Mutating a minibinder against a nucleotidyltransferase domain

The target is the polymerase beta nucleotidyltransferase domain-containing protein of Conservatibacter flavescens.

Target sequence: MMFGLTQRVIDKINTVFMAYPEVEKVIIYGSRAKGTFREGSDIDLAMIGEHLNENLRSRIYWQLDDLDTPYLFDLSLLSSITNEKLIADIKRDGQPFYIKNKENE

Starting binder: QKISEEERERLKEELAEELKKYKEMKEELRKIGIMAERNEGSEEAAALWAEYYKRSKEKKAFGLGLRALMAKVSQ

The predicted pose of the binder on its target:
């Protein structure tokens, strides 16, 4: 259990990311990464990958949004973030959530 | 092949309204899910999860229409 999420929820989310080889790494940030989350806090994620683009971000977002979990997602491309405060927050508090691995079980 | 500027503005207004409705549906689902998790193991939680899945089906159907509308706006 990590970030106030059960392993079952984490596995559902990562199954979505595993379908997209362009997703090399995902960083969780915000309250769940800081440990300040509340029961219904959003899941804030930033994706890393050389071949990611807005079309892929949108497709992945909708698959996450269609999951049967009680959580709302905020999904960004790390390379596309220009908000200075958000960048600083991610650098300070961001933690690995998903790392691409073909041998991942 | 592009829609007119007038039609695009009309579709953007419709999209804004539909996005607001979709956001409201998601917030209601989140509230129901939080309550169900809070009461996990009880008959109340079972009833809340049943309501959650019913509404989730409606939300997913609405989302398909929303995506189609978004595509029209973008052409």
């Amino acid at each position: 259990m990590m970030f106030g999420l059960t392993q079952r929820v984490i596995d559902k989310i990562n199954t979505v990311f595993m379908a997209y080889p362009e997703v090399e790494k995902v960083i969780i940030y915000g309250s769940r990464a800081k440990g300040t989350f509340r029961e219904g806090s959003d899941i804030d994620l930033a994706m890393i990958g050389e071949h990611l683009n807005e079309n892929l971000r949108s497709r992945i977002y909708w698959q996450l949004d269609d999951l049967d979990t009680p959580y709302l997602f905020d999904l960004s491309l790390l390379s596309s973030i220009t908000n200075e405060k958000l960048i600083a927050d991610i650098k300070r508090d961001g933690q690995p959530f998903y790392i691409k691995n073909k041998e991942n079980e | 092949q592009k829609i007119s500027e007038e039609e695009r503005e009309r579709l953007k207004e419709e999209l804004a309204e539909e996005l607001k409705k979709y956001k409201e549906m998601k917030e209601e689902l989140r509230k129901i899910g939080i309550m169900a998790e809070r009461n996990e193991g009880s008959e109340e939680a079972a009833a809340l999860w049943a309501e959650y899945y019913k509404r989730s089906k409606e939300k997913k159907a609405f989302g398909l229409g929303l995506r189609a509308l978004m595509a029209k706006v973008s052409q």

All structures and outcomes here are computed predictions, not measurements, and real binding may differ.

Is Glu27→Gln/Arg30→Lys/Gly33→Leu/Arg38→Tyr likely to make the binder stickier? Its Arg30 hydrogen-bonds to the backbone of target Gly40 and rests on Leu72, Arg38 forms a salt bridge with target Glu39, and Glu27 and Gly33 graze target Leu72 and Pro70, respectively. No, likely far less sticky. The model cannot place this variant reliably. Tyrosine gives up a charge pair and leucine may crowd the interface, though neither can be singled out. The starting design remains the parent, the best so far, on which each step builds.

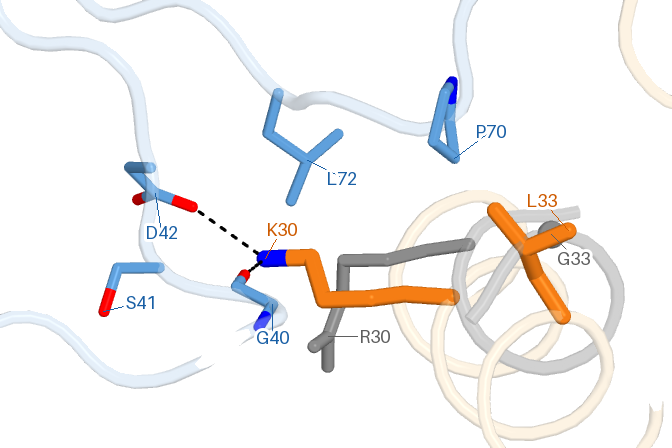
Arg30→Lys and Gly33→Leu near target Gly40, Pro70 and Leu72, with old side chains gray, new ones orange and target residues blue. Throughout, dashed lines are the polar contacts of just the one model drawn; the discussion ignores those that don't recur across predictions.

Is Tyr22→Phe/Arg30→Thr/Ser56→Lys/Lys60→Tyr beneficial, detrimental or neutral? Besides Arg30, this replaces Tyr22, which lies against target Trp62 and Asp65 and hydrogen-bonds to the latter. Ser56 hydrogen-bonds to target Asp68, while Lys60 forms a salt bridge with Asp68 and meets Asp66. Strongly detrimental, by prediction, with no dependable bound structure. Losing a hydroxyl and a positive charge beside these aspartates may both contribute.

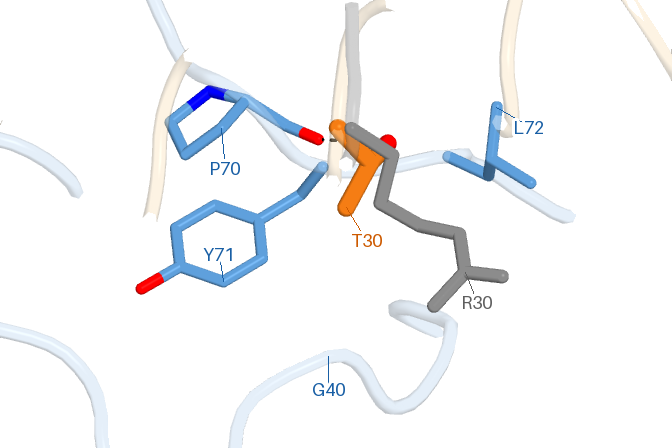
Arg30→Thr with target Gly40, Pro70, Tyr71 and Leu72.

Would Tyr22→His alone, at that contact with target Trp62 and Asp65, disrupt binding? Yes, predicted binding is weakened, and the parent stays. Histidine keeps the hydrogen bond and the contact with Trp62 but no longer packs against Asp65, so its smaller ring probably fills the site less well.

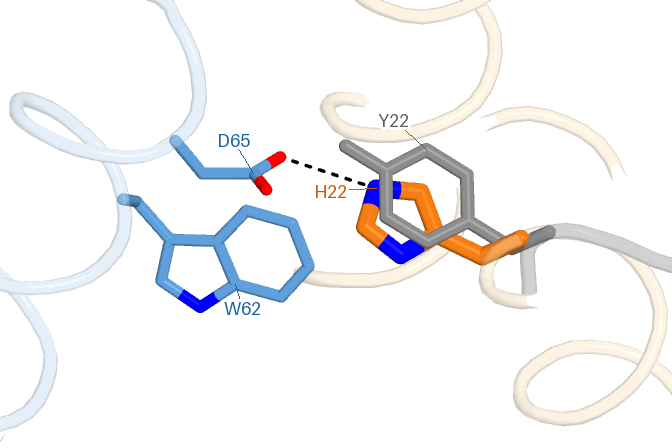
Tyr22→His with target Trp62 and Asp65.

Does Arg30→Thr/Ser56→Arg/Lys59→Arg/Lys60→Asn damage binding? Arg30 reaches target Gly40 and Leu72, Ser56 and Lys60 hold Asp68, and Lys59 engages Asp65 through a salt bridge and a backbone hydrogen bond. It does; predicted binding suffers badly, and no convincing complex emerges. The net charge is unchanged, suggesting that the position and shape of each side chain matter too.

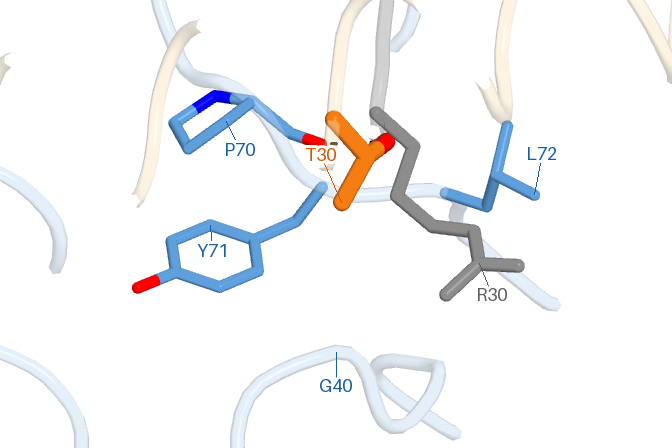
Arg30→Thr beside target Gly40, Pro70, Tyr71 and Leu72.

Should Tyr52→Asn/Lys59→Gln/Arg67→Ile/Met70→Ile make the binder stickier? All lie on its second helix. Tyr52 hydrogen-bonds to the backbone of target Thr69, Lys59 and Arg67 pair with target Asp65 and Asp66, and both Arg67 and Met70 lean on target Trp62. No, much weaker binding is expected, and the placement is uncertain. Removing positive charges from an acidic surface while shortening the side chains over Trp62 is a plausible cause.

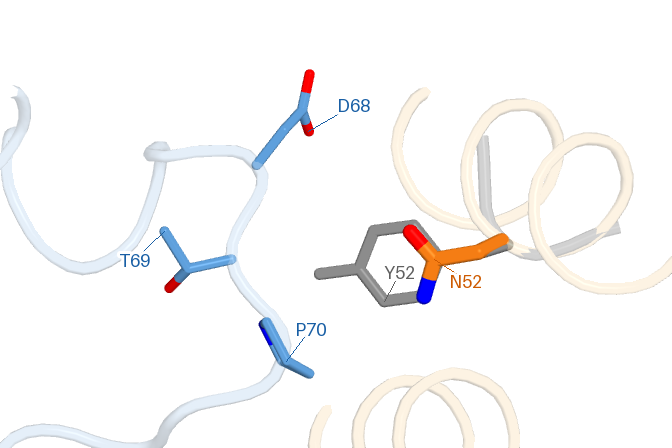
Tyr52→Asn, laid onto the parent's pose, with target Asp68, Thr69 and Pro70.

Which label suits Tyr22→His/Arg30→Ser/Met35→Ala/Met70→Phe: beneficial, detrimental or neutral? Tyr22 and Met70 contact target Trp62, Arg30 spans target Gly40 and Leu72, and Met35 has no lasting target partner. Very detrimental, the model says. His22 behaves as before, Ala35 stays out of contact, and Phe70 loses Trp62. Ser30 trades the arginine's contacts for a hydrogen bond to the backbone of target Pro70. Binder Lys26 gains packing on target Asp65, but that apparently cannot offset the losses.

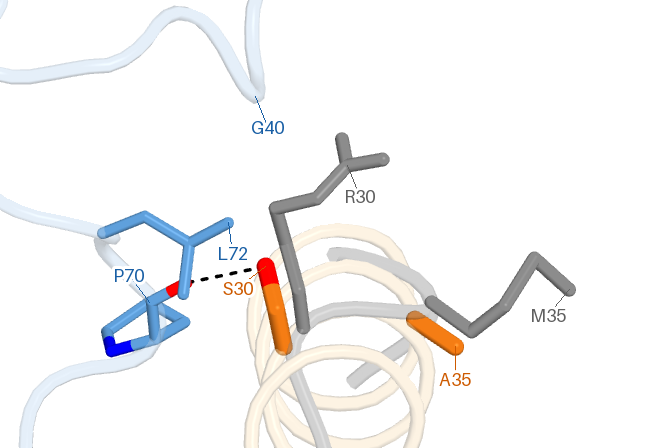
Arg30→Ser and Met35→Ala with target Gly40, Pro70 and Leu72.

Would Tyr22→Trp/Arg30→His/Ile34→Arg/Arg67→Lys disrupt binding? Tyr22 and Arg67 touch the target helix at Trp62, while Arg30 and Ile34 meet the target loop at Gly40, with Ile34 also against Glu39. Yes, severe disruption is predicted, leaving no trustworthy arrangement. Arginine might seem a match for Glu39, but any benefit could be swamped by the shorter reach of His30 or the bulk of Trp22.

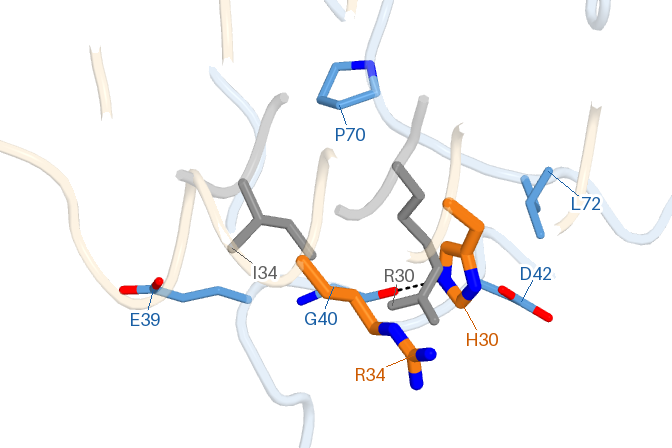
Arg30→His and Ile34→Arg with target Glu39, Gly40, Asp42, Pro70 and Leu72.

Does Lys60→Met by itself harm binding? The lysine packs along target Asp66, hydrogen-bonds to its backbone and forms a salt bridge with Asp68. It does; computed binding falls sharply, and the docking becomes unreliable. Methionine is similarly long but has no charge and donates no side-chain hydrogen bond, so the amino group is probably what counts. That fits the earlier variants with tyrosine or asparagine here.

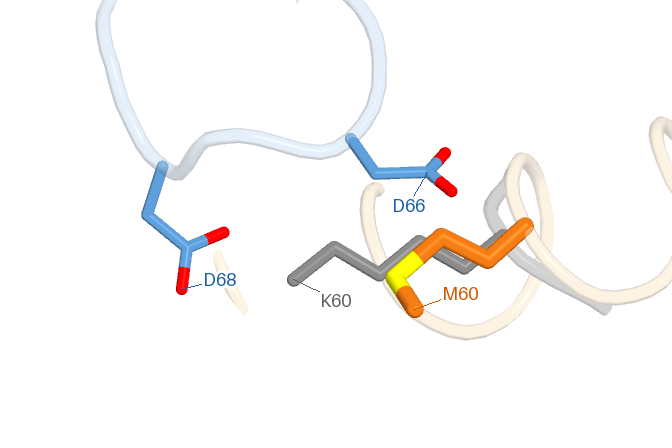
Lys60→Met with target Asp66 and Asp68.

Is Glu27→Asp/Glu37→His/Lys59→Thr/Met70→Glu likely to tighten the binder's grip? Glu27 brushes target Leu72, Glu37 sits against target Pro70, Lys59 pairs with target Asp65, and Met70 covers target Trp62. No, the grip is likely far looser, with no settled binding position. Dropping a positive charge and adding a negative one seems ill suited to so acidic a site.

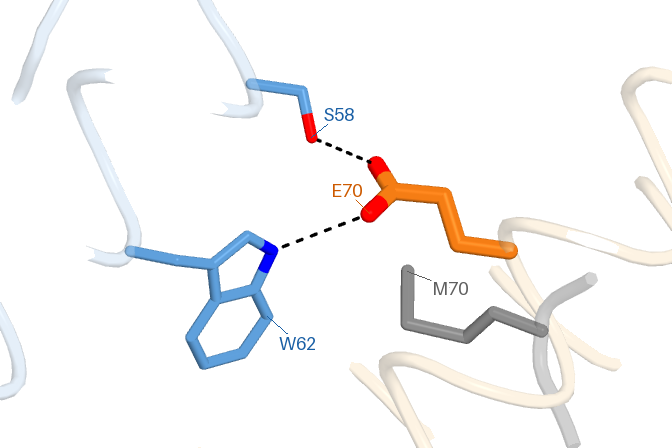
Met70→Glu with target Ser58 and Trp62.

Would you call Gly33→Asn beneficial, detrimental or neutral? The glycine only skims target Pro70. Heavily detrimental in the prediction, which no longer yields a credible complex. So faint a contact does not explain the loss. Perhaps glycine's lack of a side chain lets the helix approach the target loop, which would also fit the earlier variant carrying leucine.

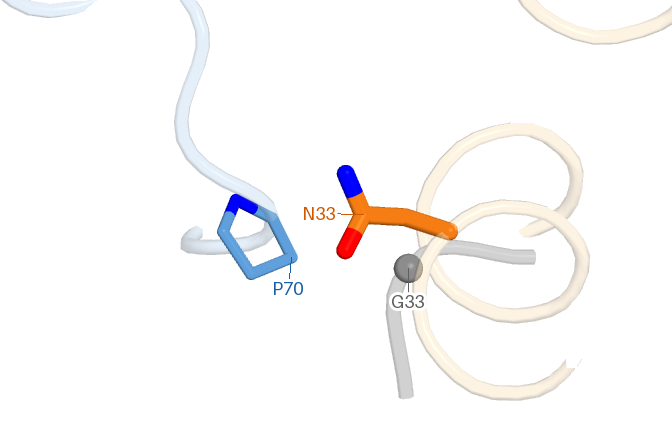
Gly33→Asn with target Pro70.

Would Arg30→Gln/Gly33→Lys/Glu37→Ile/Lys59→Arg upset binding? Arg30 contacts target Gly40 and Leu72, Gly33 and Glu37 face target Pro70, and Lys59 pairs with target Asp65. Yes, modelled binding is badly upset, and the binder's position is in doubt. Crowding at position 33 is again a suspect, though the other mutations could share the blame.

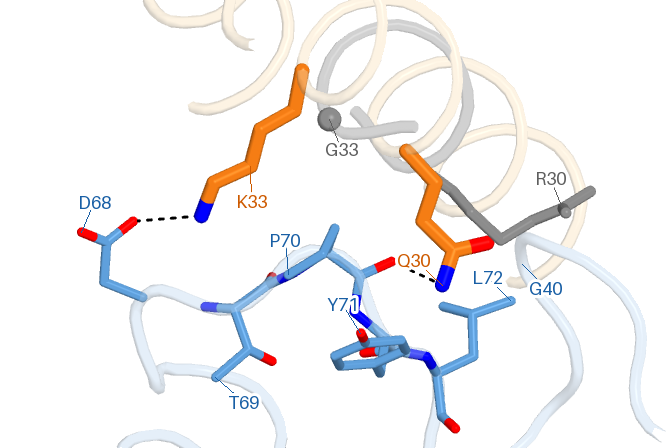
Arg30→Gln and Gly33→Lys with target Gly40 and the stretch from Asp68 to Leu72.

Does Ile34→Phe damage binding? The isoleucine nestles against target Glu39 and Gly40. It doesn't; predicted binding improves, and this variant becomes the parent. Phenylalanine keeps those contacts and also reaches target Pro70 and Tyr71. Its broad ring appears to bridge the two target loops, burying surface that isoleucine leaves open.

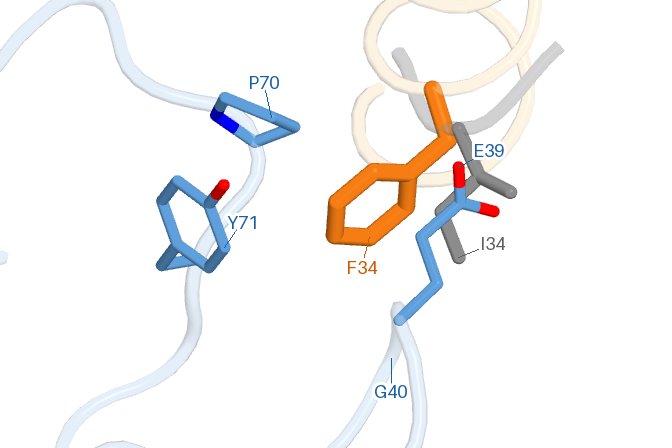
Ile34→Phe with target Glu39, Gly40, Pro70 and Tyr71.

Is Arg30→Phe/Phe34→Asp/Lys60→Ser/Arg67→Tyr likely to make this parent stickier? Arg30 and Phe34 contact the target loops around Gly40 and Pro70, while Lys60 and Arg67 pair with target Asp68 and Asp66. No, likely much less sticky, so the parent stands. No pose is well supported. The loss of Lys60 might suffice, and aspartate replaces a packing ring with a negative charge beside target Glu39.

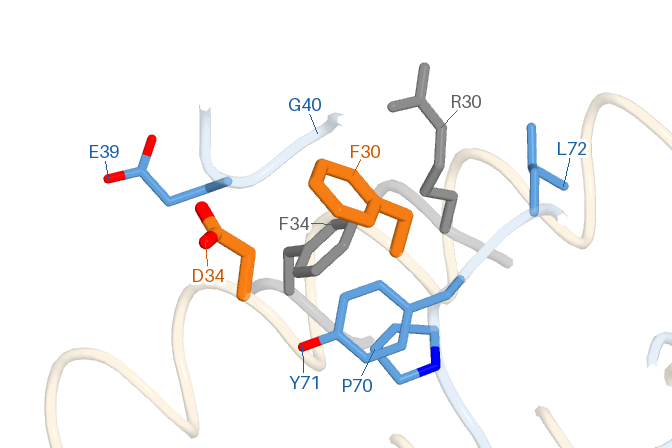
Arg30→Phe and Phe34→Asp with target Glu39, Gly40, Pro70, Tyr71 and Leu72.

Is Met70→Gln, where the methionine lies on target Trp62, beneficial, detrimental or neutral? Detrimental, as modelled, and it is not kept. Glutamine hardly reaches the tryptophan. A flexible, nonpolar chain probably suits that ring best: phenylalanine also lost the contact, and the variants with isoleucine or glutamate fared poorly, albeit alongside other mutations.

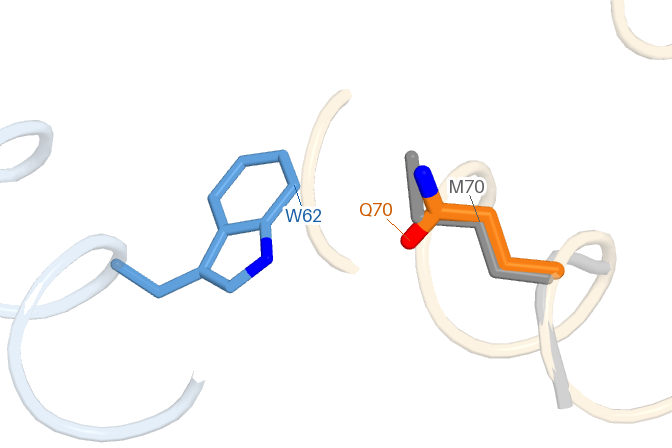
Met70→Gln with target Trp62.

Would Tyr52→Phe disrupt binding? In this parent, the tyrosine rests on target Asp68 and hydrogen-bonds to the backbone of Thr69. No, it enhances predicted binding and gives the new parent. The hydrogen bond goes, but the ring now lies along target Asp68, Thr69 and Pro70. Binder Arg30 also gains packing on target Gly40, while binder Glu37 loses its packing on Pro70. Without the hydroxyl, the ring may settle closer to the loop.

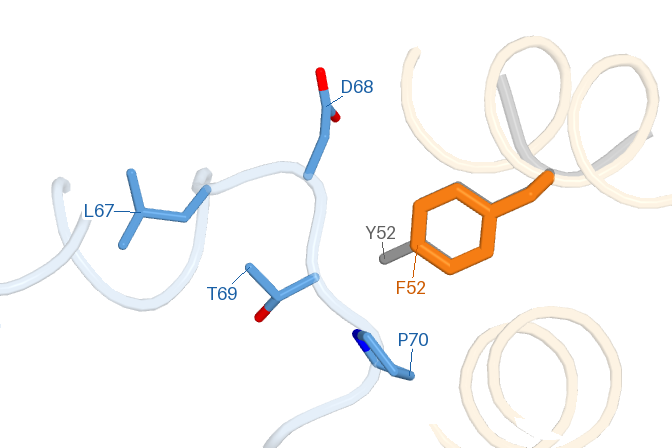
Tyr52→Phe with target Leu67, Asp68, Thr69 and Pro70.

Does Tyr22→His/Lys23→Arg/Gly63→Ser/Ser74→Ala damage binding? Only Tyr22 has steady target contacts, with Trp62 and Asp65. It doesn't; binding is expected to improve, and the whole set is kept. His22 retains Trp62 and the hydrogen bond to Asp65, Ser63 lightly meets target Trp62, Asp65 and Asp66, and Arg23 and Ala74 make no steady contact.

Binder Lys26 exchanges its bonds to target Tyr61 and Asp65 for hydrogen bonds to the backbone of Thr69 and Tyr71. Binder Arg30 adds one to the backbone of target Pro70 but loses its packing on Gly40. This rearrangement may help, and serine and alanine may steady the helix, but no mutation can claim the credit. His22 alone was unfavorable in the starting design, so either context changes its effect or its companions outweigh it.

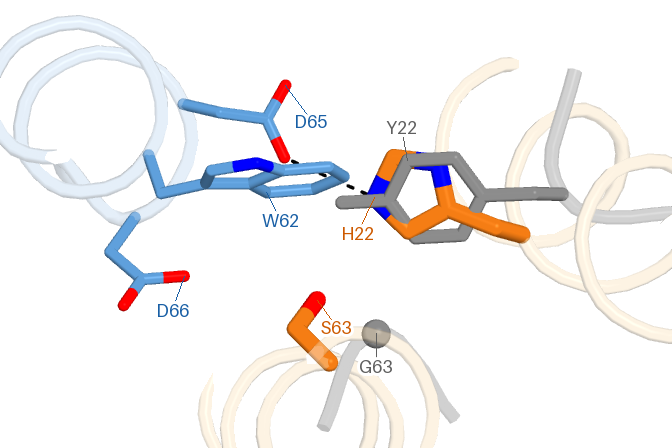
Tyr22→His and Gly63→Ser with target Trp62, Asp65 and Asp66.

The best design carries Tyr22→His/Lys23→Arg/Ile34→Phe/Tyr52→Phe/Gly63→Ser/Ser74→Ala. It is predicted to bind far better than the start, with a confidently modelled interface.

Final binder: QKISEEERERLKEELAEELKKHREMKEELRKIGFMAERNEGSEEAAALWAEFYKRSKEKKAFSLGLRALMAKVAQ

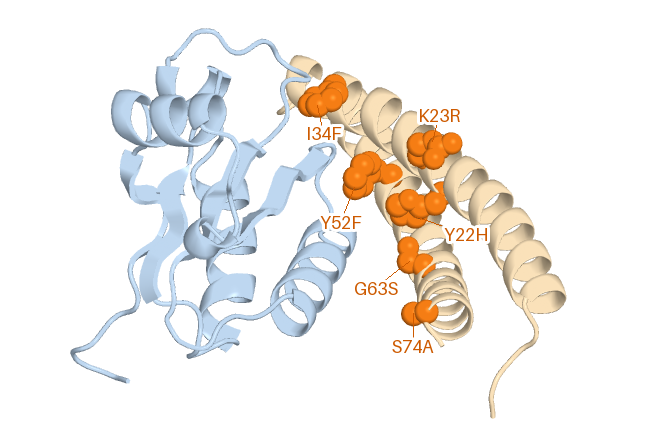
The final complex, with the target pale blue, the binder pale orange and side chains that differ from the start as orange spheres.

What, then, does this target want? The predictions favor positive and hydrogen-bonding groups against its acidic residues: binder Lys60 and Ser56 at Asp68, Lys59 and His22 at Asp65, and Arg38 at Glu39. Of the charged residues, only Lys60 is tested alone. They favor phenylalanines at binder positions 34 and 52, packed against the target loop around Pro70, and flexible, nonpolar Met70 on target Trp62, joined there by binder His22, Leu66 and Arg67.

Long, basic Lys26 and Arg30 reach the target's loop backbone and look worth keeping, although Lys26 is never mutated and Arg30 changes only in company. The predictions argue against adding bulk at binder Gly33, removing the charge at Lys60, or making position 70 polar.